Q: How does a binder grip a surface where aromatic rings lie among charged side chains and exposed backbone? That is the problem at this site on a DED domain-containing protein from the Patescibacteria group.

The target is: MGEISILTKEQKILLDLITKDPILSSEFYFTGGTALSEFYLHHRYSDDLDFFSLKEVDQQIIFTIMTEFGRKTGFTFNSNFREVVYRFQIAFPGKEPVKVDFGYYPYKLIEAGTKINGMRVDSLRDIATNKLFTVNQRKDVKDFVDLYFLLDDKYTFWDLLYGLEDKFSKVDIDLVLLAEDFLNVDNFTVLPRMIKLLKLPDLQKFFRKLAIEVAKRGVED

The starting nanobody is: QVQLVESGGALVQPGGSLRLSCAASGFTFSIYAFRWYRQAPGKEREWVAYIDPGGKITSYEDSVKGRFTISRDDARNTVYLQMNSLKPEDTAVYYCAKVAWFFGSDEVDSWGQGTQVTVSS

Predicted complex (target, then binder):
Amino acid sequence: MGEISILTKEQKILLDLITKDPILSSEFYFTGGTALSEFYLHHRYSDDLDFFSLKEVDQQIIFTIMTEFGRKTGFTFNSNFREVVYRFQIAFPGKEPVKVDFGYYPYKLIEAGTKINGMRVDSLRDIATNKLFTVNQRKDVKDFVDLYFLLDDKYTFWDLLYGLEDKFSKVDIDLVLLAEDFLNVDNFTVLPRMIKLLKLPDLQKFFRKLAIEVAKRGVED
Amino acid sequence: QVQLVESGGALVQPGGSLRLSCAASGFTFSIYAFRWYRQAPGKEREWVAYIDPGGKITSYEDSVKGRFTISRDDARNTVYLQMNSLKPEDTAVYYCAKVAWFFGSDEVDSWGQGTQVTVSS
């Protein structure tokens, strides 16, 4: 509550518009790295607004709503729908673009989220579980940074692994391959814009150590 | 080392059926999404079908909806494309692609070598 907001003015405008729209606010919940930092960790700045729904995305309805938001506030946008995600690249005059994603994510929530200022926000437990999932795939330094802070103070690696199995009924994670994925941390040269103190070598040391621990468990089994 | 190996491409008559396979190794299969792409001679590679990590979400290019079905067998680390009611315009090299399961990822992480499908009388 007393933490400084990480959101830009433009992100706050968009979040407020979405929160107040009865269709978007009833169908979507706010999640991802921006929700993680704004509501839970306060550890870094974050650029994207990510919204998930348990129901398929209705492109026409969302396009109509976003067009009306732009008319009211003066932004324009380009949009793209692929598979399950409707992405908006939003341009306020004279400002950096804001990415807003609306995605179909029909996987059960481990824990009920909460409402904050009328917005449905994903639980810390579900965001953290999703971060373990994404760190294996995207090779994005932001995912490693997020997982570092989650594992430092909030969850064990094994808590998150069990969460994946609860959330995704047929996940079969090869621990040796997962350990190899953690070593992708060595490929990064720049951290995101940090709020909490973190040095890149310390991030790398953490994941090298974790990789060894996880690999040892994988070989023993 | 990530490997994707497509097989099952053949010459078939219009109206025929064919099943493509994509055998995967070198990564945790169960956490990745997969796509099929195809490339006709002289054309750009184009998306055909998508399947998420749980096999719960599938999607298709409009021209193949109702005719093609993507599936996966996580026990065998294999992705399939069942192609029915084949048309000459389906003639192409078909590629399996490993993609990150996450919103907004347009990038293919890895490609297979492709398998040729030819539909002609």

A: It has to cover the rings while leaving polar groups a partner or access to water. All structures and binding effects here are computed, not measured. Numbering runs sequentially along each chain, without an antibody scheme.

Q: The first step changes the binder by Y32N and D106L. Is that worth ordering?

A: Predicted binding is about the same, so the start remains the working design. In CDR1, the shorter N32 loses tyrosine's hydrogen bond to the target's N136 backbone and its packing against Q137. In CDR3, L106 rests against target R82 in place of a salt bridge. Neither polar contact appears essential.

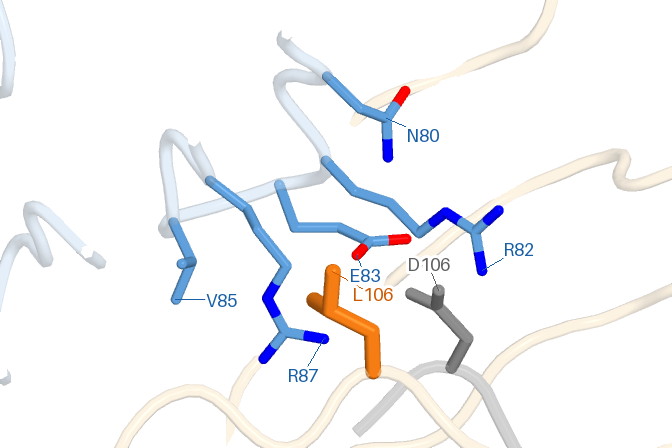
D106L near target N80, R82, E83, V85 and R87, with the old side chain gray, the new one orange and target residues blue. Only one of the repeated predictions is pictured each time, with dashes for its possible hydrogen bonds; a bond that most other predictions lack is treated as absent in the text.

Q: Does D106Y alone leave binding better or worse?

A: Neither; modelled binding is about equal, and the change is not kept. Tyrosine lies against target R82 and R87, perhaps offsetting the loss of the salt bridge and of binder G104's backbone hydrogen bond to R87.

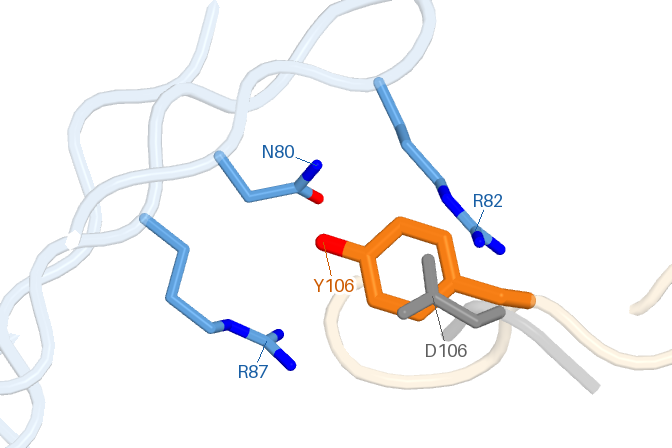
D106Y beside target N80, R82 and R87.

Q: Should I prioritize G54Q?

A: Yes, predicted binding rises, and this becomes the working design. The CDR2 glycine only grazes target Y107. Glutamine reaches across target Y107, F168 and K170, hydrogen bonding to the S169 side chain and the S169 and K170 backbone. It probably helps by filling space while partnering an exposed loop.

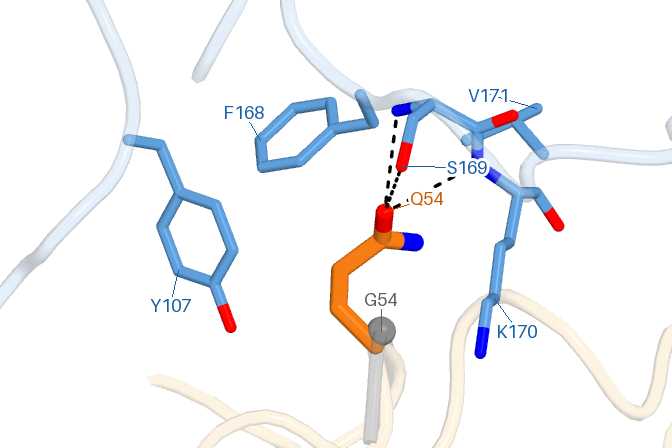
G54Q with target Y107, F168, S169, K170 and V171.

Q: Is I31N with F103I an improvement or a regression?

A: A predicted regression, so the pair is dropped. In CDR3, I103 keeps phenylalanine's contacts with target F52, V85 and G103. In CDR1, N31 gains a hydrogen bond to the target's D172 backbone but gives up packing against F133 and Q137, while binder T28 and S30 lose their hold nearby. A loosened CDR1 may be the cost.

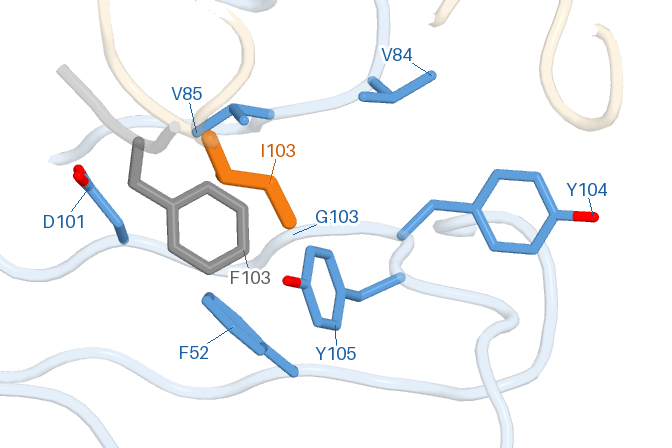
F103I among target F52, V85, G103 and Y105.

Q: How do S59V and F103I together affect affinity?

A: Computed affinity increases, and both join the working design. In CDR2, V59 sits against target E83, which serine hardly reaches. This time I103 leaves the target's F52, V85 and G103 patch and hydrogen bonds through its backbone to R87, while binder F102 picks up target V84 and V85. The credit cannot be divided between the changes.

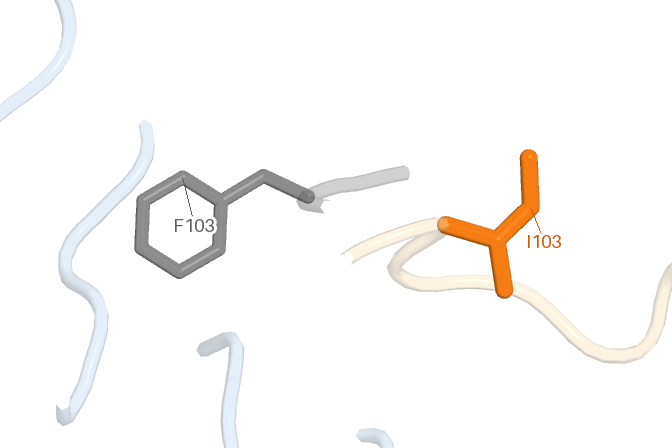
F103I, with the old binder laid onto the new pose.

Q: Would a variant with Y50R and D106A bind better or worse?

A: Worse in the prediction, so neither stays. In CDR2, R50 keeps tyrosine's contact with target E83 and adds a salt bridge. A106 also touches E83 but forfeits the bridge to target R82. The new charge pair apparently does not repay what is lost.

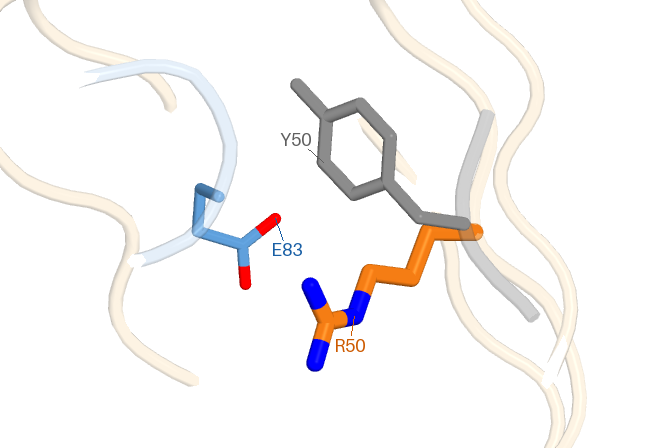
Y50R beside target E83.

Q: Tell me where Q54A with I103F leaves binding.

A: Far worse, as modelled, and the pair is discarded. Binder residue 103 keeps its backbone bond to target R87. A54 touches only target Y107, losing F168 and the bonds to the S169 and K170 backbone, which is the likelier cause.

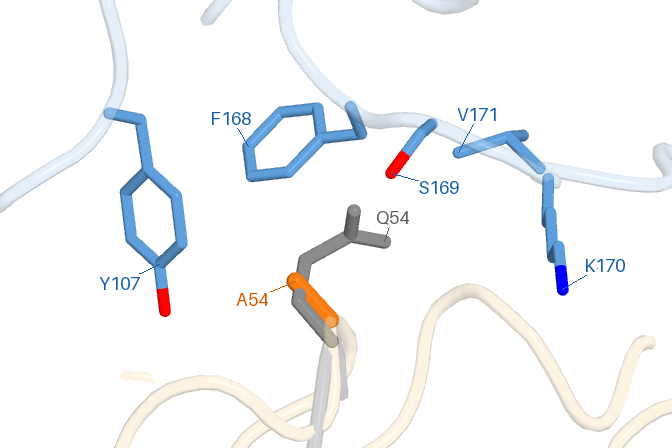
Q54A with target Y107, F168, S169 and K170.

Q: Do I31V and W101F deserve priority?

A: Yes, expected binding rises, and both enter the working design. V31 still meets target F133, though it no longer packs against Q137. In CDR3, F101 retains tryptophan's contacts with target Y105, Y107 and F133 and adds T134. Both keep their backbone bonds to Q137. Smaller nonpolar groups may fit better around F133, but neither change is tested alone.

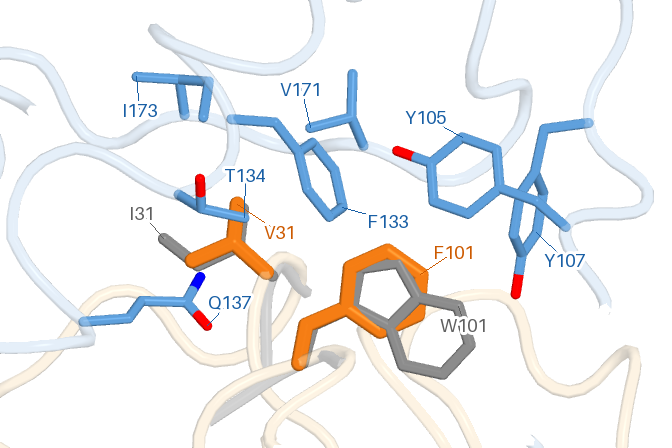
W101F and I31V among target Y105, Y107, F133, T134 and Q137.

Q: Is S105K an advance or a setback?

A: A predicted setback, so S105 stays. Neither side chain makes much contact from this CDR3 position. Lysine brings positive charge near target R87 and R138, and repulsion may shift the loop: binder F101 loses target T134, and binder F102 trades target F52 and V84 for R138.

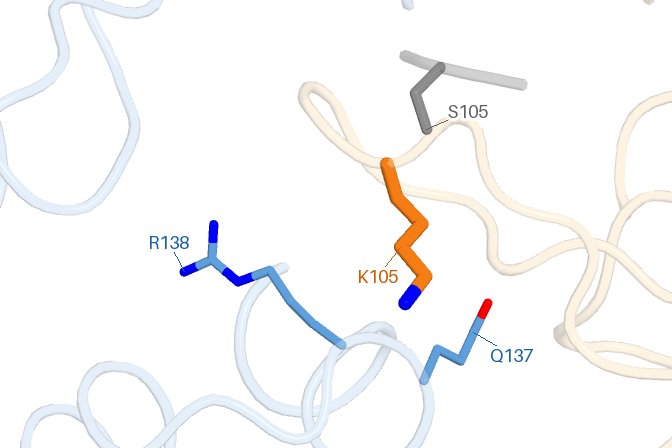
S105K near target Q137 and R138, with the old binder laid onto the new pose.

Q: What does D106E do to affinity?

A: Modelled affinity decreases, so D106 stays. The longer glutamate hydrogen bonds to target N80 and touches R82 without the salt bridge. Since tyrosine loses that bridge harmlessly, the cause may instead be binder F101 and F102, which shift as in the previous step.

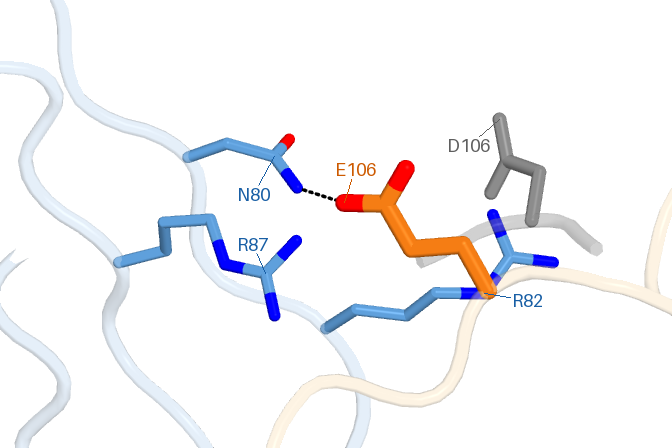
D106E beside target N80, R82 and R87.

Q: I'm considering ordering V31I with Q54A. Better or worse?

A: Much worse; predicted binding drops sharply, and the working design stands. I31 regains packing against target Q137, but A54 again surrenders the target loop from F168 to K170. That repeated loss points to position 54.

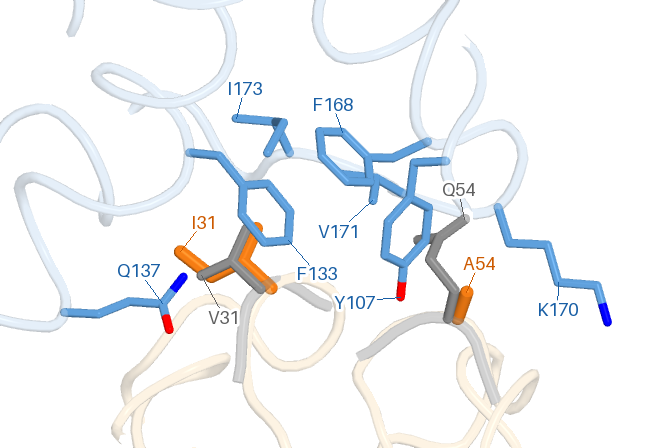
V31I and Q54A with target Y107, F133, Q137, F168 and K170.

Q: Does D109E help or hurt?

A: It hurts computed binding badly and is not kept. In the working design, this CDR3 aspartate only brushes target Q137 and K139, and glutamate only brushes Q137. Binder F101 loses target T134, but the contacts do not explain so large a fall.

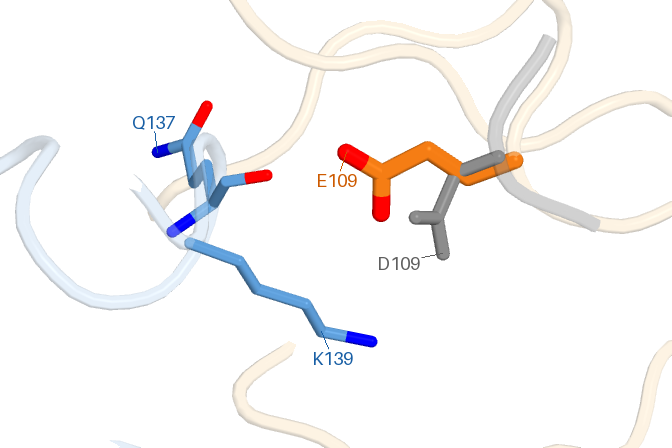
D109E near target Q137 and K139.

Q: Should T28D with R35K be high on my list?

A: No, predicted binding falls steeply, so both CDR1 changes are dropped. D28 still touches target I173 and adds a bond to the D174 backbone, while K35 preserves the salt bridge to target E83. However, binder F101 loses target T134, and binder I103 its bond to target R87. Placing an acid near target D172 and D174 might also be costly.

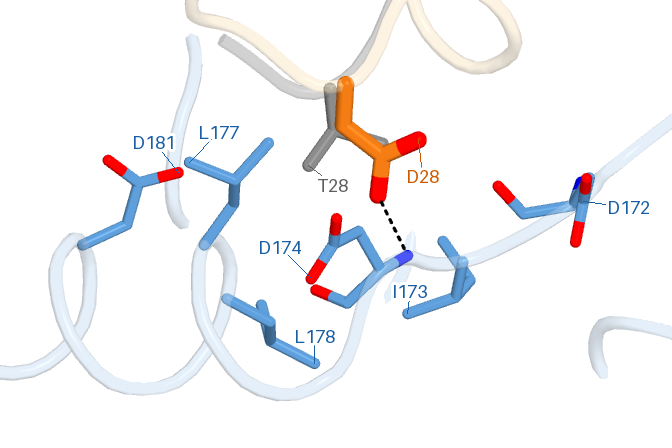
T28D near target D172, I173, D174 and L177.

Q: Are Q54V and I57M together a gain or a loss?

A: A large predicted loss, and neither carries forward. In CDR2, M57 keeps isoleucine's contacts with target V84, Y104 and P106 and adds Y107. V54 touches target Y107 and F168, but its side chain cannot hydrogen bond to the loop, suggesting that packing alone is no substitute for glutamine.

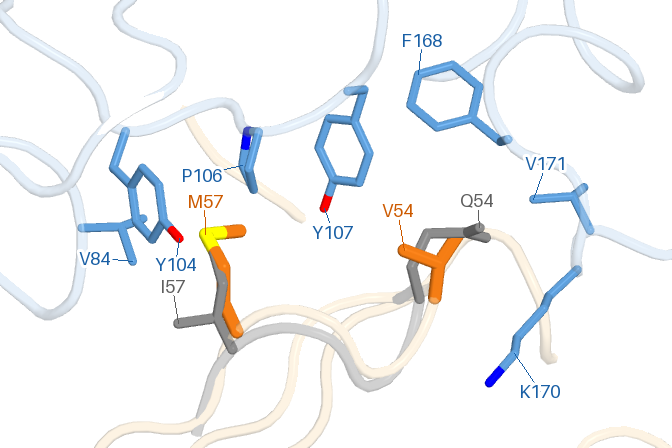
Q54V and I57M with target V84, Y104, P106, Y107 and F168.

Q: Evaluate F102Y with I103F.

A: Expected affinity decreases, leaving the working design as it is. Y102 abandons target F52, V84, V85, G103 and Y105 for R138, while binder F103 takes over part of that patch. The added hydroxyl may suit the largely nonpolar surface poorly, or the two rings may compete for it.

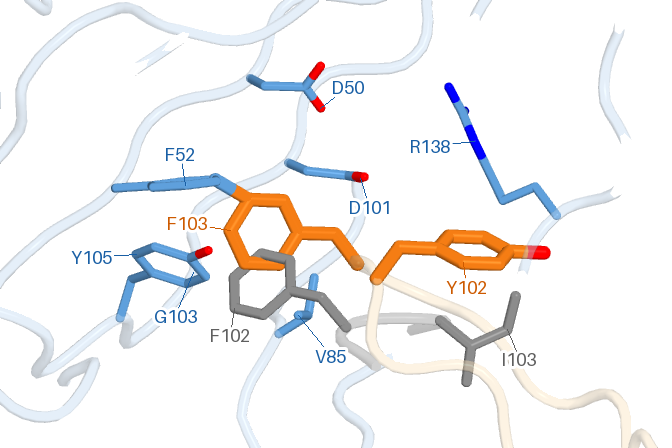
F102Y and I103F among target F52, V85, G103, Y105 and R138.

Q: Which design is best overall?

A: The one carrying I31V, G54Q, S59V, W101F and F103I. It is predicted to bind far better than the start, with a confidently modelled interface.

Its sequence is: QVQLVESGGALVQPGGSLRLSCAASGFTFSVYAFRWYRQAPGKEREWVAYIDPQGKITVYEDSVKGRFTISRDDARNTVYLQMNSLKPEDTAVYYCAKVAFFIGSDEVDSWGQGTQVTVSS

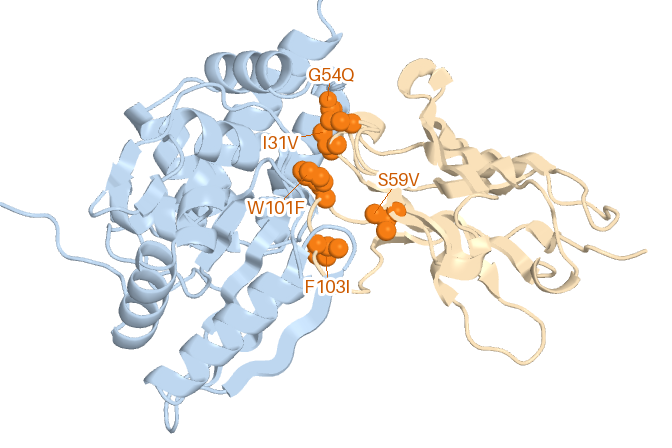
The final complex, with the target pale blue, the binder pale orange and side chains that differ from the start as orange spheres.

Q: What does this target want from a binder?

A: The predictions most clearly favor glutamine at binder position 54, long and polar enough to bond with the target's S169 and K170 backbone. They also favor nonpolar cover: binder V31 and F101 around target F133, binder F102 on target F52 and V85, and binder V59 against target E83, with binder I103 offering its backbone to target R87. Those preferences come from paired changes. Binder R35 and D106 supply salt bridges, though the latter's appears replaceable.

They disfavor short side chains at binder position 54, lysine at 105 and, more tentatively, added polarity at 31 or 102. Even preserving charge is no guarantee, since lengthening binder D106 or D109 to glutamate weakens predicted binding.